Client: The target is a CSD domain-containing protein from Chloroflexota.

Target sequence: MPKGTIRRLMERGFGFIKTEEEKDFFFHRNDLEGVEFASLNEGQEVEFEKGQGQDGRPKAVKVRLTETQADDDSGDNGGDDGG

Starting minibinder sequence: PPYPTVEAEVDGLTITVTITIPDINQFTVAFKAIVKFMKKFREKNKDINSQIFLDGPNILDIGVKLEDEERVEKIKKILKRDLRKLLKKVLLNQ

Consultant: Every structure and every effect on binding discussed here is a computed prediction, not a laboratory measurement.

Client: Does the binder variant Lys46Arg retain, exceed or fall short of the binding of the starting design, our first reference?

Consultant: It is predicted to retain it, so the reference stays. The binder's loop residue Lys46 makes a backbone hydrogen bond to target Lys23, whereas arginine only grazes that residue. The bond seems to count for little.

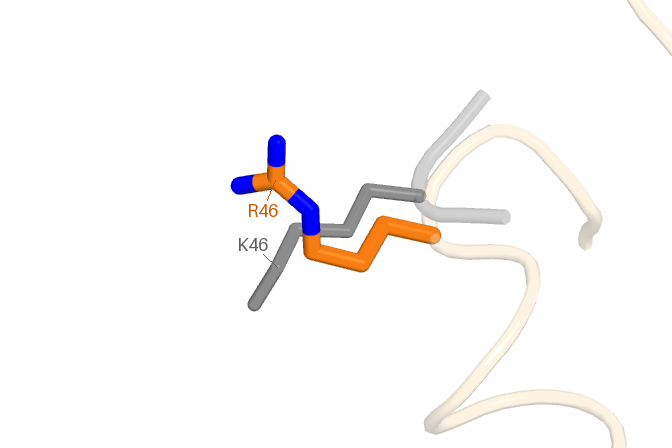
Lys46Arg is shown with the old side chain gray and the new one orange; target residues are blue in close-ups, but none is near enough to draw here. Here and below, any dashes link polar atoms that lie close in one sampled model; only those that persist from model to model count as bonds in the text.

Client: Is the effect of Thr16Tyr on affinity positive, negative or null?

Consultant: Negative, in the prediction. Thr16, on the binder's second strand, rests against target Arg12 and Phe14. The tyrosine variant cannot be placed reliably on the target, so crowding by the larger ring is only a guess.

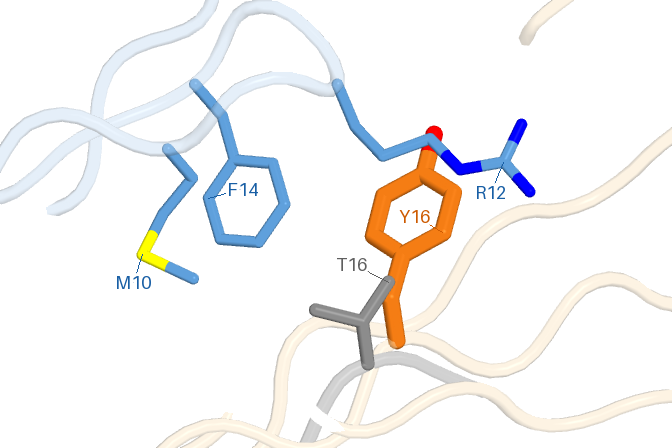
Thr16Tyr is shown with target Met10, Arg12 and Phe14.

Client: Is Thr18Ile+Lys65Leu worth pursuing for binding?

Consultant: Yes, it is predicted to bind far better and becomes the reference. On the second strand, Ile18 packs against target Arg12, which threonine hardly reaches. On the fourth, Lys65 lies against target Phe16 but near the like charge of target Arg7. Leucine keeps the ring contact, removes that charge and also meets target Asp24.

Elsewhere, binder Ser50 gains a hydrogen bond to target Arg57, as do binder Gln51 and Ile52 to target Asp55. Binder Arg42 loses its salt bridge to that aspartate, and binder Thr14 and Asn49 leave target Phe16 and Phe26, respectively. Better nonpolar packing and less repulsion may explain the gain, but this variant cannot divide the credit.

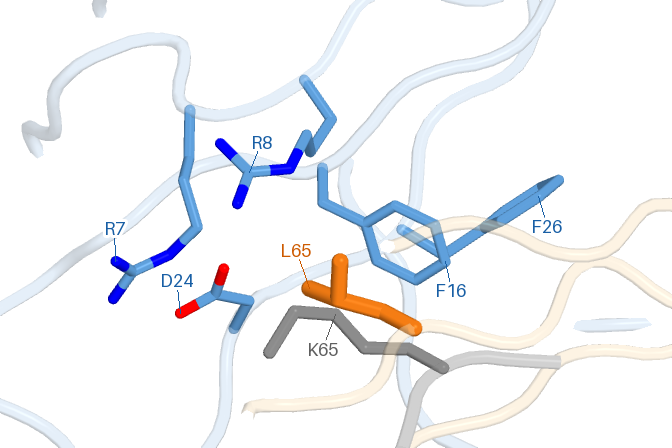
Lys65Leu is shown with target Arg7, Arg8, Phe16, Asp24 and Phe26.

Client: Does Ile48Glu+Phe53Leu favour binding or disfavour it?

Consultant: It strongly disfavours predicted binding. In the reference, loop residue Ile48 just brushes target Lys23, while Phe53, on the third strand, nestles against target Phe14, Phe26 and His28. The variant has no dependable bound arrangement. Lost aromatic packing is a plausible cause, though the added charge could also contribute.

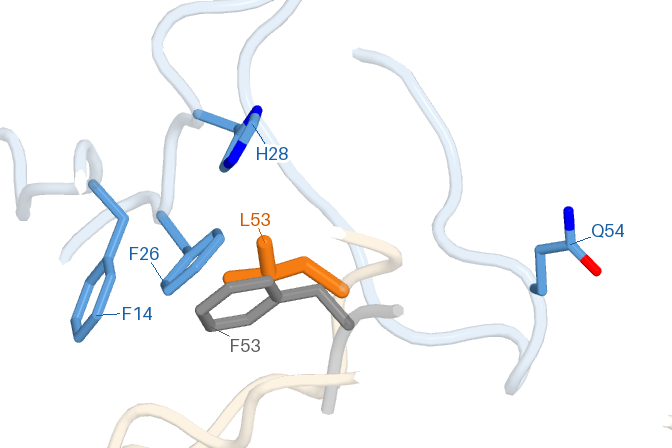
Phe53Leu is shown with target Phe14, Phe26, His28 and Gln54.

Client: Does Thr14Val retain, exceed or fall short of the reference's binding?

Consultant: It exceeds it in the model and is carried forward. Thr14, on the second strand, touches target Met10 and Phe14. Valine keeps both and adds target Arg8 and Phe16. It has nearly threonine's shape, with a methyl replacing the hydroxyl, which probably suits this largely nonpolar patch.

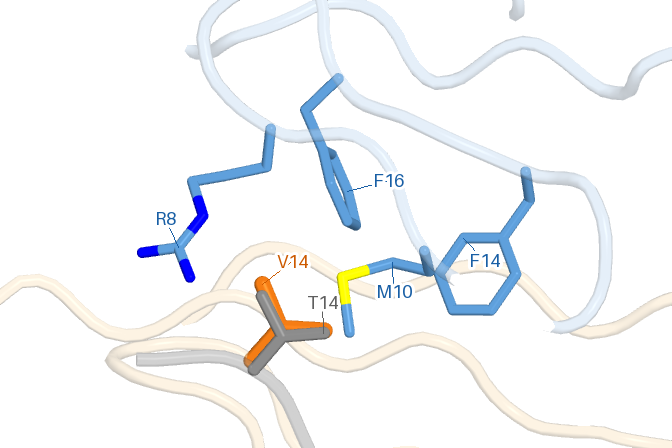
Thr14Val is shown with target Arg8, Met10, Phe14 and Phe16.

Client: Is the effect of Thr16Phe positive, negative or null?

Consultant: Strongly negative for computed affinity. Thr16 now contacts target Phe14, and phenylalanine reaches target Met10 and Arg12 as well. However, binder Val14 loses target Phe14, and binder Asp61 loses its salt bridge to target Arg12. Taken with tyrosine, this suggests that a bulky ring here disturbs its neighbours.

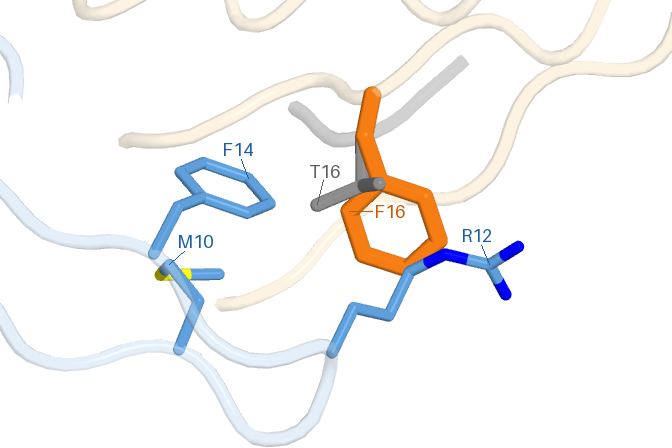
Thr16Phe is shown with target Met10, Arg12 and Phe14.

Client: Is Asp47Gln+Asp61Glu worth pursuing?

Consultant: Not for binding, which is predicted to stay about the same, so neither substitution is kept. Loop position 47 skims target Lys23 either way. On the fourth strand, Glu61 preserves the aspartate's salt bridge to target Arg12, and both it and binder Thr16 gain packing on that arginine. Either acid appears adequate.

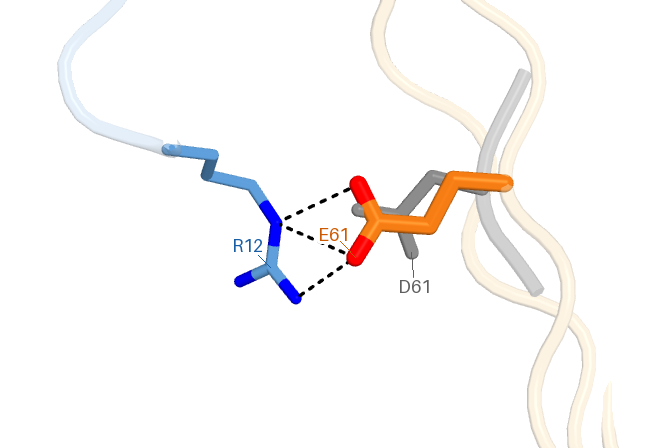
Asp61Glu is shown with target Arg12.

Client: Does Asn45His favour binding or disfavour it?

Consultant: Neither, the prediction suggests, and Asn45 stays. This binder loop position has no lasting contact with the target as either asparagine or histidine, which fits the lack of effect.

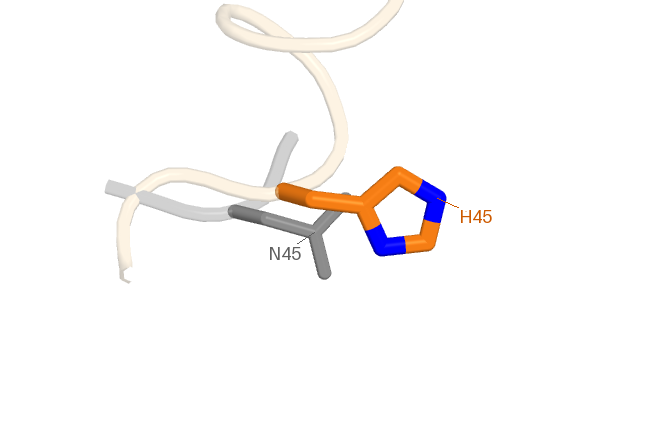
Asn45His is shown with no target residue near enough to draw.

Client: Does Leu65Lys match, exceed or fall short of the reference?

Consultant: Its predicted binding falls far short. Lysine still touches target Phe16, but gives up target Asp24 and puts a positive charge back beside target Arg7. Binder Asp61 gains packing on target Arg12 without rescuing it. This reversal isolates Leu65 as important, probably because it covers the ring without bringing a charge.

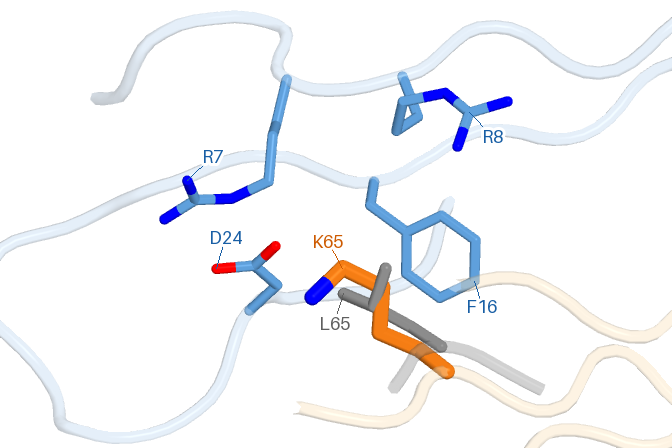
Leu65Lys is shown with target Arg7, Arg8, Phe16 and Asp24.

Client: Is the effect of Arg42Lys on affinity positive, negative or null?

Consultant: Negative by a wide margin, as modelled. Arg42, on the binder's first helix, lies against target Arg57 despite their like charges. Lysine does too, and adds a salt bridge to target Asp55, while binder Ile52 gains a backbone hydrogen bond to target Gln54. But binder Ser50 loses its backbone bond to target Arg57, and binder Val35 and Asn49 part from target Asp55 and Lys23, respectively. Arginine's broad, flat tip may support the surrounding interface in a way that charge alone cannot.

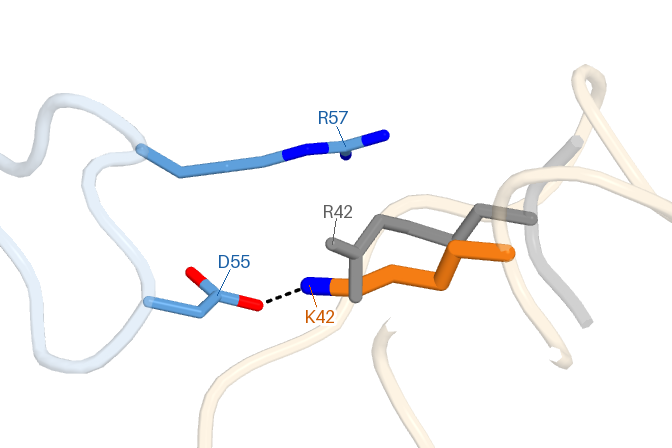
Arg42Lys is shown with target Asp55 and Arg57.

Client: Is Tyr3Pro+Phe53Ile worth pursuing for binding?

Consultant: No, it is expected to bind worse. Loop position 3 has no stable target contact before or after. Ile53 still meets target Phe14, Phe26 and His28, and binder Ile48 gains a backbone hydrogen bond to target Lys23, but binder Val14 loses target Phe14. A flat ring may fit that aromatic cluster better, although an effect of the proline cannot be excluded.

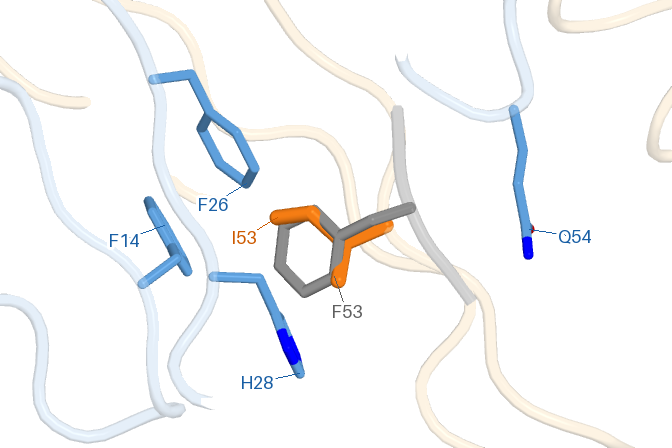
Phe53Ile is shown with target Phe14, Phe26, His28 and Gln54.

Client: Does Ile48Val favour binding or disfavour it?

Consultant: It favours predicted binding, and this variant becomes the reference. Isoleucine only grazes target Lys23, valine makes no persistent target contact, and binder Asn49 loses a hydrogen bond to target Arg57. The contacts do not explain the gain.

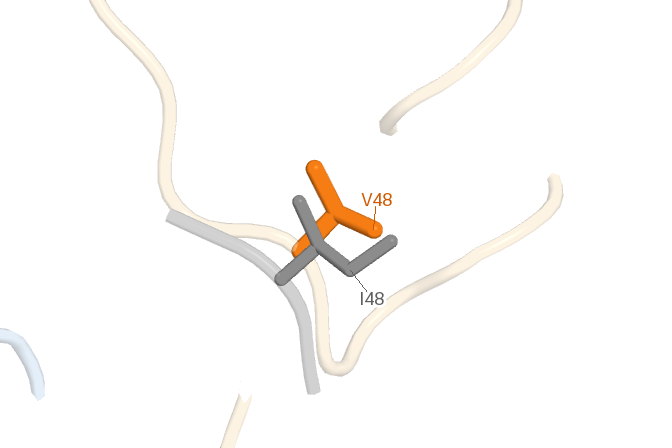
Ile48Val is shown with no target residue near enough to draw.

Client: Does Leu13Tyr retain, exceed or fall short of the reference's binding?

Consultant: It falls short in the prediction. Leucine and tyrosine at this binder loop position both make only glancing contact with target Arg8, so the interface offers no clear reason.

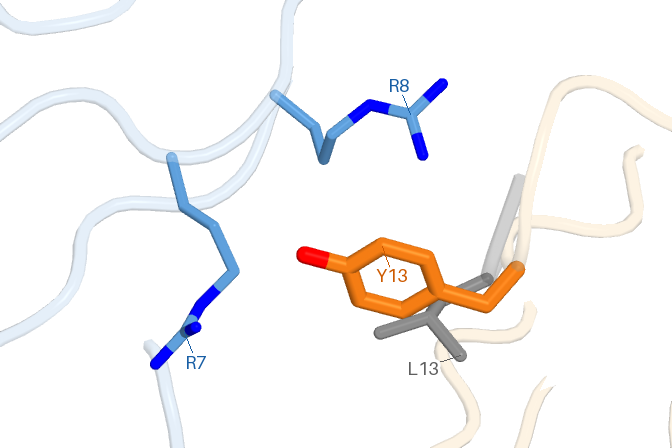
Leu13Tyr is shown with target Arg7 and Arg8.

Client: Is the effect of Ile59Leu+Leu65Ala positive, negative or null?

Consultant: Strongly negative for modelled affinity. Position 59, on the fourth strand, scarcely reaches target Arg12 in either form. Ala65 keeps target Phe16 but loses target Asp24, while binder Asn49 regains its hydrogen bond to target Arg57. Alanine may be too small to fill leucine's space, though the two substitutions are not separated here.

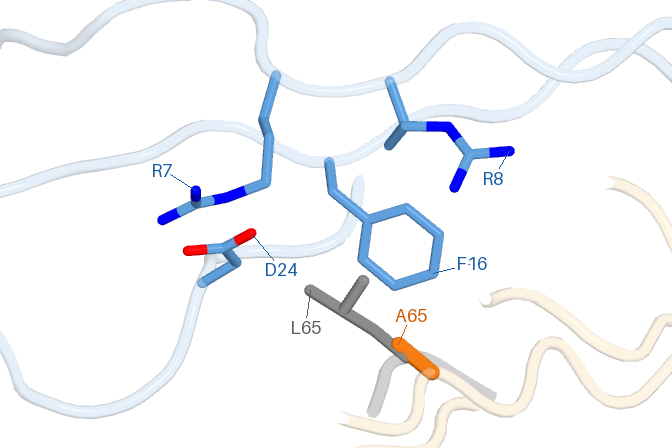
Leu65Ala is shown with target Arg7, Arg8, Phe16 and Asp24.

Client: Is Ile52His+Leu65Glu worth pursuing?

Consultant: No, its predicted binding is weaker. Ile52, on the third strand, packs against target Asp55 and makes a backbone hydrogen bond to it, whereas histidine merely brushes target Gln54. Binder Val35 and Gln51 also lose their links to that aspartate, and binder Leu54 leaves target Gln54. Glu65 keeps leucine's contacts but sets a negative charge beside target Asp24, and binder Glu67 now sits near target Glu22. Both a loosened strand and repulsion could contribute.

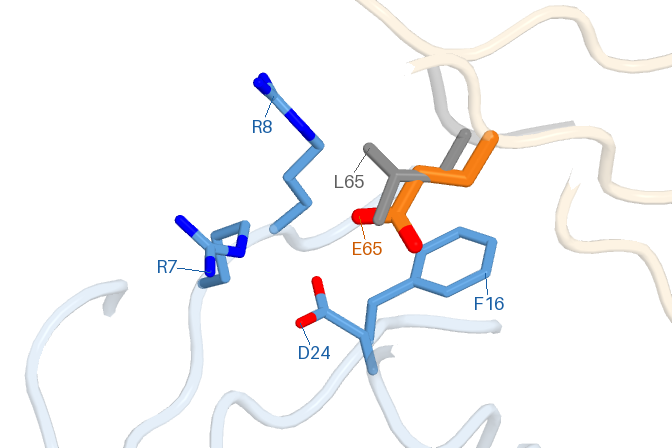
Leu65Glu is shown with target Arg7, Arg8, Phe16 and Asp24.

Client: Does Ile18Thr favour binding or disfavour it?

Consultant: It disfavours it, by the prediction. Threonine hydrogen-bonds to target Arg12 where isoleucine packs against it. This reversal indicates that Ile18 helps in its own right, perhaps because covering the arginine's side chain is worth more than a bond for which water competes.

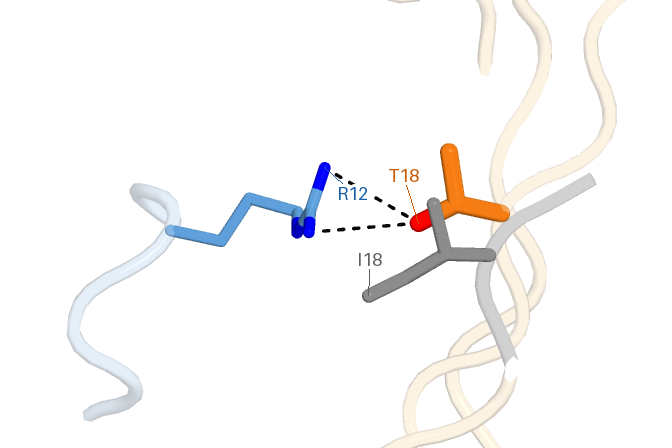
Ile18Thr is shown with target Arg12.

Client: Does Arg42Ile retain, exceed or fall short of the reference's binding?

Consultant: It is predicted to fall far short. Isoleucine hardly reaches target Arg57, the arginine's packing partner. Binder Gln51 loses its hydrogen bond to target Asp55, binder Ile52 its packing there, and binder Leu54 its contact with target Gln54. As with lysine, replacing Arg42 seems to unsettle the binder's third strand.

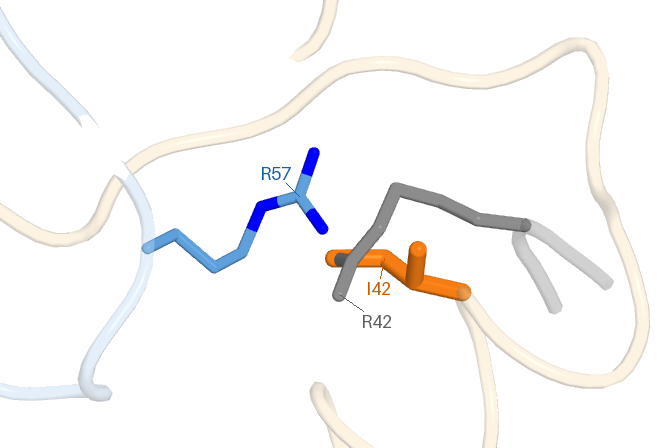
Arg42Ile is shown with target Arg57.

Client: Which design is best overall?

Consultant: The one carrying Thr14Val+Thr18Ile+Ile48Val+Lys65Leu. It is predicted to bind far better than the start, and its interface is modelled with confidence.

Final sequence: PPYPTVEAEVDGLVITVIITIPDINQFTVAFKAIVKFMKKFREKNKDVNSQIFLDGPNILDIGVLLEDEERVEKIKKILKRDLRKLLKKVLLNQ

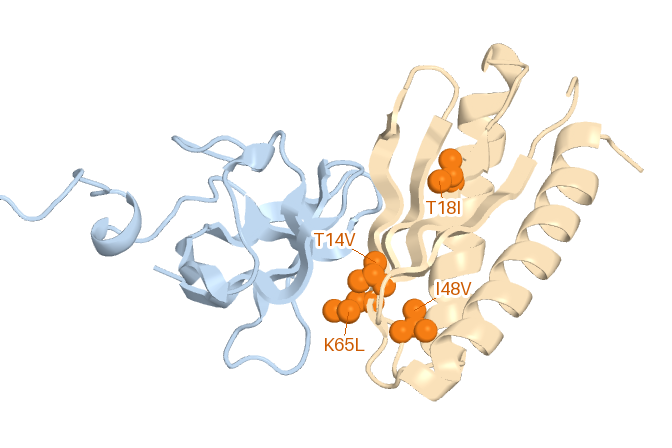
The final complex is shown with the target pale blue, the binder pale orange and the side chains that differ from the start as orange spheres.

Client: What does this target want from a binder?

Consultant: The predictions favour nonpolar side chains of the right size against the target's aromatic strands. Binder Val14 covers target Arg8, Met10, Phe14 and Phe16, and binder Leu65 sits on target Phe16 and Asp24. Binder Phe53 meets target Phe14, Phe26 and His28; its ring appears preferable, though both replacements come paired with another substitution. Around target Arg12, the favoured design combines packing from binder Ile18 with salt bridges from binder Asp55 and Asp61, and glutamate seems acceptable at 61.

They also favour keeping binder Arg42 against target Arg57, along with the hydrogen bonds from binder Ser50, Gln51 and Ile52 to target Arg57 and Asp55. In the binder's loops, valine is preferred to isoleucine at 48 and leucine to tyrosine at 13, for reasons the contacts leave open.

The predictions argue against large rings at binder position 16, threonine at 14 or 18, and lysine or isoleucine at 42. At 65, lysine is disfavoured, and probably alanine and glutamate too. An added contact or salt bridge is no assurance of better predicted binding, especially when neighbouring contacts are lost.